# Recognition of an archaeal DUF86 protein by a helical minibinder

The surface that the binder covers on this archaeal DUF86 domain-containing protein is part helix and part loop. The helices present many glutamates, interspersed with arginines and nonpolar side chains, while a loop offers a histidine, a tyrosine, a phenylalanine and exposed backbone. Two helices of a 78-residue minibinder lie across this surface.

Target sequence: MKERDYASYIEDIIEHMNYSEEFIKCMTFEEFAKDKKTIFSVTKCIEIVGEATKHIPDSVREKYPEVPWREMAGIRDRLVHGYFKVNLEIIWMTVTQEFPELRPMIEKVLDDADI

Starting binder sequence: GLRERLAELLQFEKNDLGAIRYNKYWKRVNQKKLADTSDPAKKAKARFLIGFNEKFIKHSKDSLAEVRKDIAEVRAAL

In silico complex, binder last:
């Protein structure tokens, strides 16, 4: 993959972080846990974030070592682990706590690519 | 069969290791936030999130131990 082609994957990451946050906006965890459509939609967004991260070249990852690229690329594996089913608390914490921390770091990568 | 079961268990092992690594990363982030703030509400939030990370690290480690026991049993049967 050419390095300049990675910008679309960065955009996909940001877009699906934003979608997942929008989908659960104004929900409590209890409301989320009962809403199967929202659970599936958010889970898909998280999977897309992880898949898009796998396409980010090593040269870009080395320029932004503060970004947890490996952990982001493996985010889907965290949703399904061991003998246990997908944990709704993990999905909730990913979207409500972790994505807001990661997004500005990822936005910086995109902004720098435009230069 | 046994080889298919082994492949499934190896995937579970990978997933558990990934979950441990991911929650260790976020635990470190949340510990830094706890250290960097004097706001009682932000301290309480950081402590809650550290507890969440620790809970899932423990859960994943317990699962990993069971998965590895099963891997060893399947390998011995092959």

All structures and outcomes described here are model predictions, untested by experiment. Each trial changes binder residues in the running best, which is initially the starting design.

## The loop histidine and the charged helical face

Trial 1 makes His59Asp in the binder's second helix, where the histidine rests against the target's His81. If this change is made, binding is likely to be comparable, and the starting design stays. Asp59 has no lasting partner, and binder Phe56 loses contact with target Asn87, which suggests that neither lost contact contributes much.

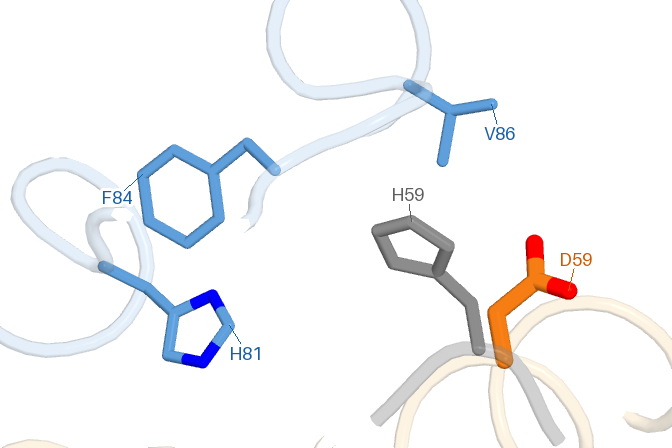
His59Asp beside target His81, Phe84 and Val86, with the old side chain gray, the new one orange and the target's residues blue. Here and below, any dashes link polar atoms that lie close in one sampled model; the text counts only contacts that most of the models share.

Trial 2 makes Asn23Asp in the first helix, replacing a residue with no persistent target contact. The model indicates that this may render the binder far more potent at binding, and the variant becomes the running best. Asp23 lies against target Arg78 and forms a salt bridge with it. Elsewhere, binder Phe56 takes over from Phe48 against target Met93 and leaves Asn87, while binder Asp62 reaches target Phe84. Because aspartate adds charge with little change in size, the ion pair probably explains the gain, outweighing any repulsion from the target's nearby Glu98.

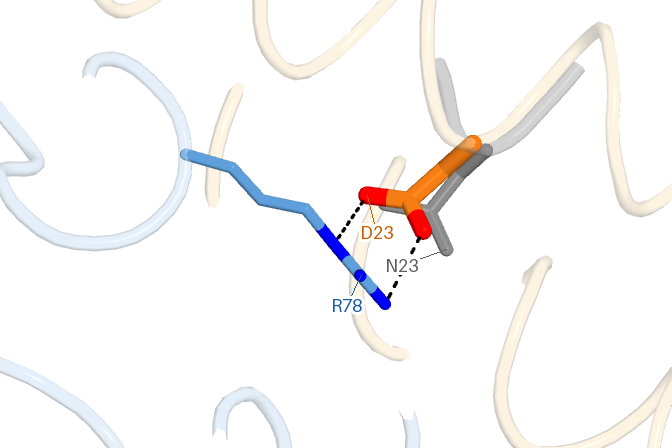
Asn23Asp with the target's Arg78.

Trial 3 combines Tyr22Asp/Lys45His. Tyr22 nestles among target Glu71, Ile75, Arg78 and Glu98, hydrogen-bonding to the last, whereas Lys45 only grazes target Gln97. When both changes enter the binder, predicted affinity falls steeply, and they are dropped. The model cannot place the variant with confidence. Exchanging a well-packed ring for a short acid near glutamates is the likelier cause, although the trial does not separate the changes.

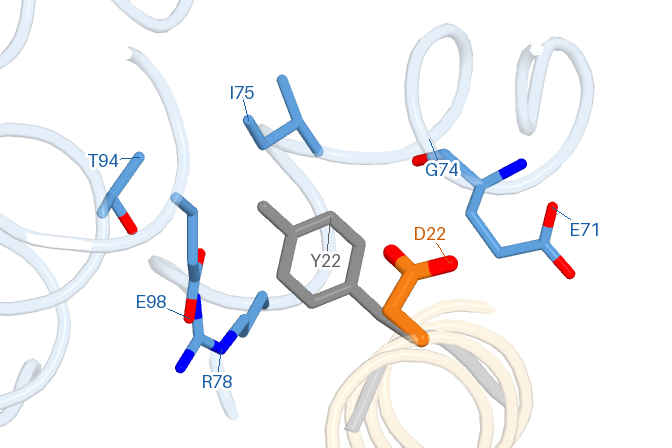
Tyr22Asp, laid onto the earlier design's pose, among target Glu71, Gly74, Ile75, Arg78, Thr94 and Glu98.

Trial 4, Arg21Ser, shortens a first-helix side chain that lies along target Arg70 and Glu71, close to the like charge of Arg70. By the model's reckoning, the variant is a weaker binder than the running best, so Arg21 stays. Ser21 hydrogen-bonds to target Glu71, but binder Tyr25 loses its packing against that residue, as does binder Asp23 against target Arg78. The surface that arginine covers seems to be worth more than relief from charge repulsion.

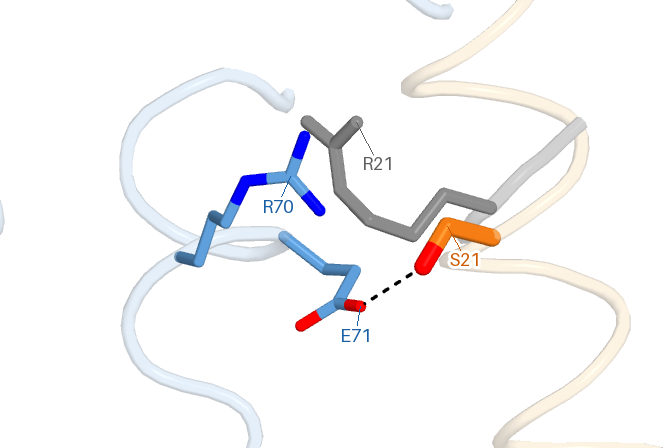
Arg21Ser next to target Arg70 and Glu71.

## The Leu102 patch and the flanks of His81

Trial 5 pairs Leu2Lys/Trp26Met, both in the first helix. Leu2 has no regular contact with the target, while Trp26 spreads over the target's Glu98, Glu101 and Leu102. The computed interaction suffers badly, and neither change is kept. No reliable bound arrangement emerges. Flexible methionine may be a poor substitute for a flat ring, but an effect of Lys2 on the binder's own fold cannot be excluded.

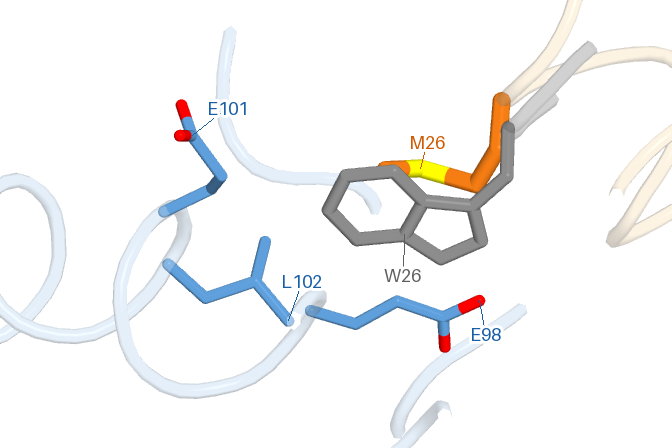
Trp26Met with target Glu98, Glu101 and Leu102.

Trial 6 makes His59Asn, at a histidine that now leans on target Phe84. If asparagine is substituted, binding is expected to be much the same, and the running best stands. Asn59 just brushes target His81. The hydrogen bond from binder Arg5 to target Tyr83 disappears, as does the packing of binder Asp23 and Asp62 against the target. As with aspartate, position 59 appears able to do without its ring.

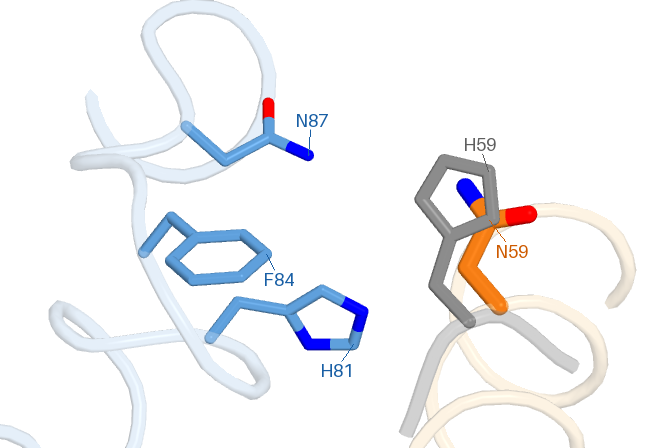
His59Asn near target His81, Phe84 and Asn87.

Trial 7 introduces Asn15Glu/Asp23Tyr/Ser60Ala. Asn15 touches target Asp77 and hydrogen-bonds to the backbone of Val80, Asp23 pairs with target Arg78, and Ser60 hydrogen-bonds to target His81. Together the changes may, as modelled, make the binder less potent, and they are set aside. Glu15 packs against target Asp77 and His81, bringing acid close to acid. Tyr23 only skims target Arg78, Ile90 and Glu98, and Ala60 has no steady partner. Repulsion, the missing salt bridge and the lost hydrogen bonds could each contribute.

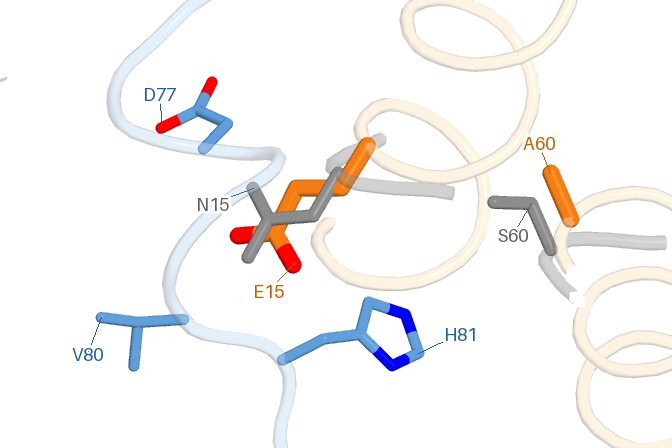
Asn15Glu and Ser60Ala with target Asp77, Val80 and His81.

Trial 8 makes Trp26Asn alone, replacing the ring that covers target Glu98, Glu101 and Leu102. When asparagine takes this place, computed affinity falls, and the change is not retained. Asn26 touches and hydrogen-bonds to target Glu98 but no longer reaches Glu101 or Leu102. A polar bond apparently cannot repay the lost coverage: even an acidic patch offers nonpolar surface, through its leucine and the methylene groups of its glutamates.

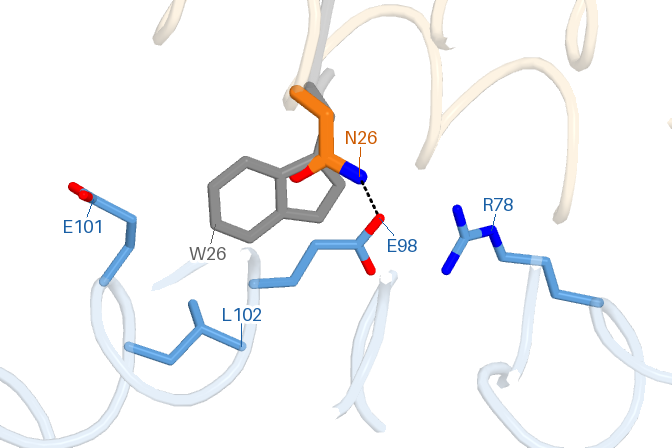
Trp26Asn among target Arg78, Glu98, Glu101 and Leu102.

Trial 9 combines Trp26Phe/Phe48Glu/Phe56Trp. Trp26 covers the same patch; in the second helix, Phe48 now has no stable target contact and Phe56 meets target Glu89, Ile90 and Met93. By the model's reckoning, this variant is a stronger binder, and it becomes the running best. Phe26 keeps all of the tryptophan's partners, and binder Val29 gains contact with target Glu101. Trp56 settles against target Asn87 and Ile90, Glu48 remains unengaged, and binder Arg21, Asp23 and Tyr25 lose some packing. A smaller aromatic ring seems sufficient at position 26, but no single change can be credited with the gain.

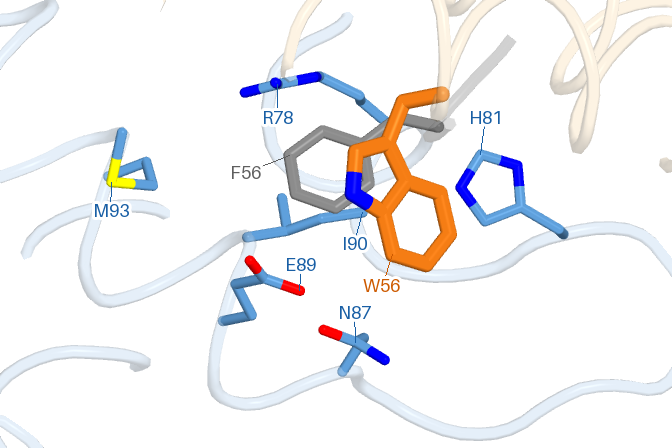
Phe56Trp with target Arg78, His81, Asn87, Glu89, Ile90 and Met93.

## The target loop at Gly82 and Tyr83

Trial 10, Phe12Tyr, adds a hydroxyl to a first-helix ring that sits on target Gly82 and Tyr83. The predicted interaction is essentially unaffected, so Phe12 remains. Tyr12 touches the same residues, and its hydroxyl gains no hydrogen bond to the target, which probably explains the lack of effect.

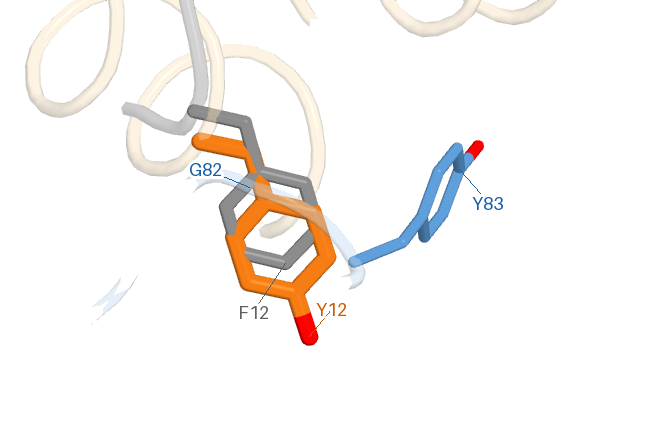
Phe12Tyr beside target Gly82 and Tyr83.

Trial 11 makes Phe12Ile/Ser60Ala, replacing that ring along with the serine that bonds to target His81. If both changes are made, binding is likely to be comparable, and neither is carried forward. Ile12 still covers target Gly82 and Tyr83, while Ala60 gives up the hydrogen bond. Unless the effects cancel, position 12 needs only nonpolar bulk and the serine's bond is dispensable. That would point to position 15 or 23 as the source of the loss in trial 7.

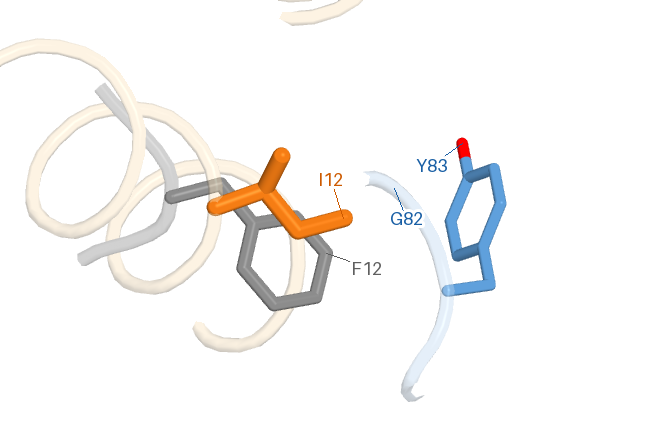
Phe12Ile beside target Gly82 and Tyr83.

## Around target Glu98 and along the loop's edge

Trial 12 makes Asn53Tyr/Glu66Gln, at second-helix positions that have no sustained contact with the target. The prediction is that the pair may render the binder more potent, and it joins the running best. Tyr53 lies against target Glu98 and hydrogen-bonds to it, while Gln66 meets target Tyr83. Binder Asp23 is also no longer close to the like charge of target Glu98. Added contact and eased repulsion are plausible reasons, though the share of each change is unknown.

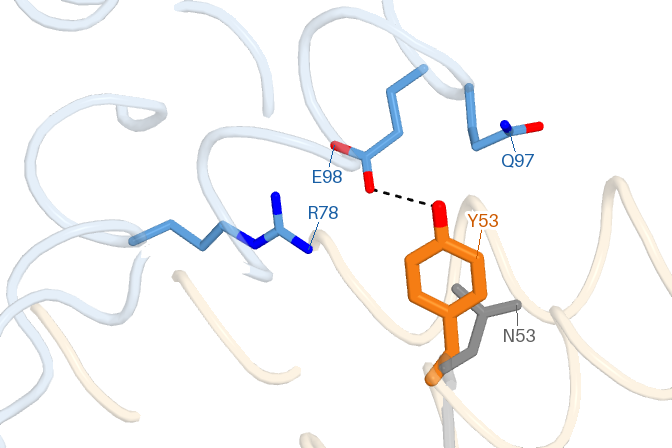
Asn53Tyr with target Arg78, Gln97 and Glu98.

Trial 13 combines Tyr22Arg/Val29Asn in the first helix. Tyr22 occupies its site among target Glu71, Ile75, Arg78 and Glu98, and Val29 touches target Glu101. When these changes go in, modelled affinity falls sharply, and the running best is unchanged. Arg22 still contacts target Glu71 and Ile75 and forms a salt bridge with Glu98, but it brings positive charge near Arg78. Asn29 keeps contact with target Glu101 and adds a hydrogen bond. The new polar interactions may fail to offset the lost ring and the repulsion, although Asn29 could share the blame.

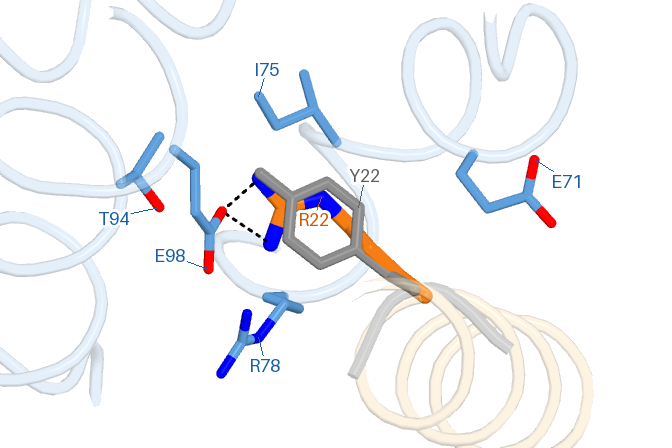
Tyr22Arg among target Glu71, Ile75, Arg78, Thr94 and Glu98.

Trial 14, Asn15Gln, lengthens the amide that touches target Asp77 and bonds to the backbone of Val80. The model rates the variant about as good a binder as the running best, which keeps Asn15. Gln15 stays against target Asp77 and moves its hydrogen bond to the backbone of Gly82. One backbone partner seems to serve a neutral amide as well as the other.

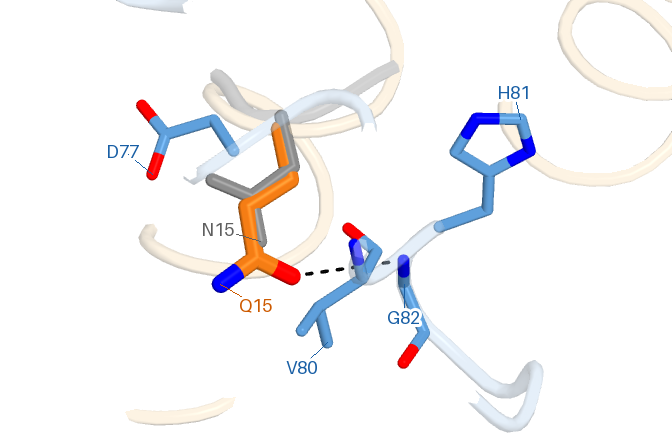
Asn15Gln with target Asp77, Val80, His81 and Gly82.

Trial 15 makes Tyr22Glu alone, exchanging the side chain that contacts target Glu71, Ile75 and Arg78 and bonds to Glu98. The predicted interaction suffers greatly, and the change is discarded. The model finds no dependable placement, so new contacts cannot be described. Here the loss belongs to position 22, and with the aspartate and arginine variants it suggests that neither charge can substitute for tyrosine's ring and hydroxyl.

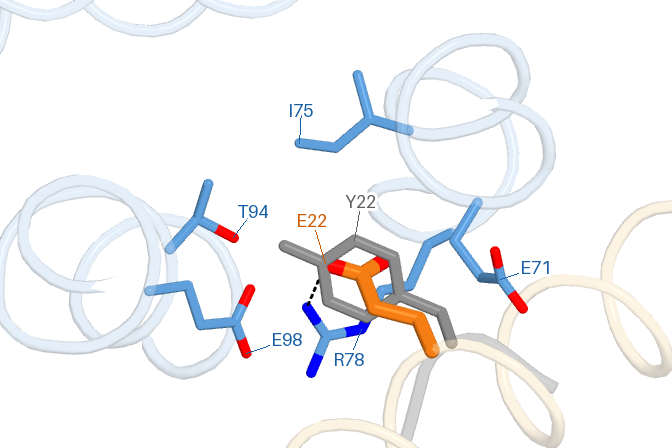
Tyr22Glu with target Glu71, Ile75, Arg78, Thr94 and Glu98.

Trial 16 pairs Leu49Thr/His59Tyr in the second helix, where Leu49 rests on target Gln97 and His59 on target Phe84. If these changes are made, binding is likely to be poorer, and they are not adopted. Thr49 makes only a glancing contact with target Met93, Tyr59 lies against target His81, and binder Gln66 loses target Tyr83. Lost leucine packing is a plausible cause, but tolerance of smaller residues at position 59 does not show that a bulky tyrosine is harmless.

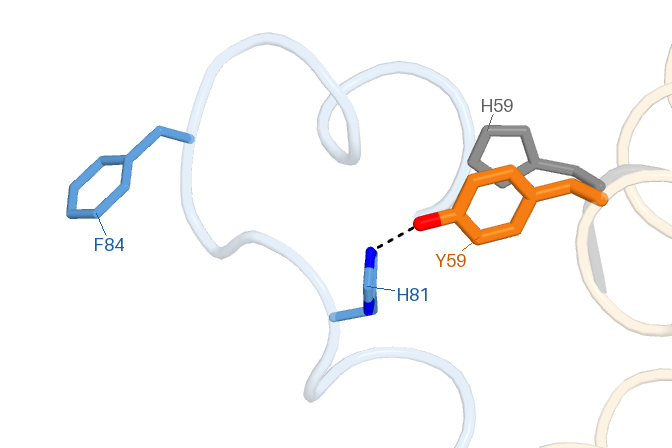
His59Tyr near target His81 and Phe84.

## The interface as a whole

The best design is that of trial 12. It carries Asn23Asp/Trp26Phe/Phe48Glu/Asn53Tyr/Phe56Trp/Glu66Gln, has a confidently modelled interface, and is predicted to bind far better than the starting design.

Final binder sequence: GLRERLAELLQFEKNDLGAIRYDKYFKRVNQKKLADTSDPAKKAKARELIGFYEKWIKHSKDSLAQVRKDIAEVRAAL

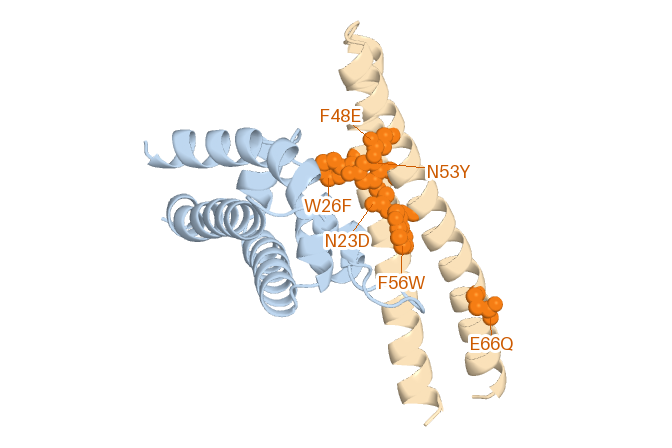
The whole final complex, with the target pale blue, the binder pale orange and the side chains that differ from the start as orange spheres.

The predictions favor an interface built around the binder's first helix: tyrosine at 22 to pack against target Ile75 and Arg78 and bond to Glu98, aspartate at 23 to pair with target Arg78, and an aromatic ring at 26 over the target's Leu102 patch. At binder position 21, the long arginine is preferred to serine. On the second helix they favor Leu49, Tyr53, Trp56 and Gln66, although the evidence for each comes from combined changes.

Binder positions facing the target's loop appear more permissive, accepting several bulky side chains at 12, either neutral amide at 15, smaller polar residues at 59 and probably alanine at 60. The predictions argue against either charge at 22, a nonaromatic residue at 26 and, less certainly, an acid at 15 beside target Asp77. Across this highly charged surface, they disfavor giving up broad packing merely to gain a hydrogen bond or salt bridge.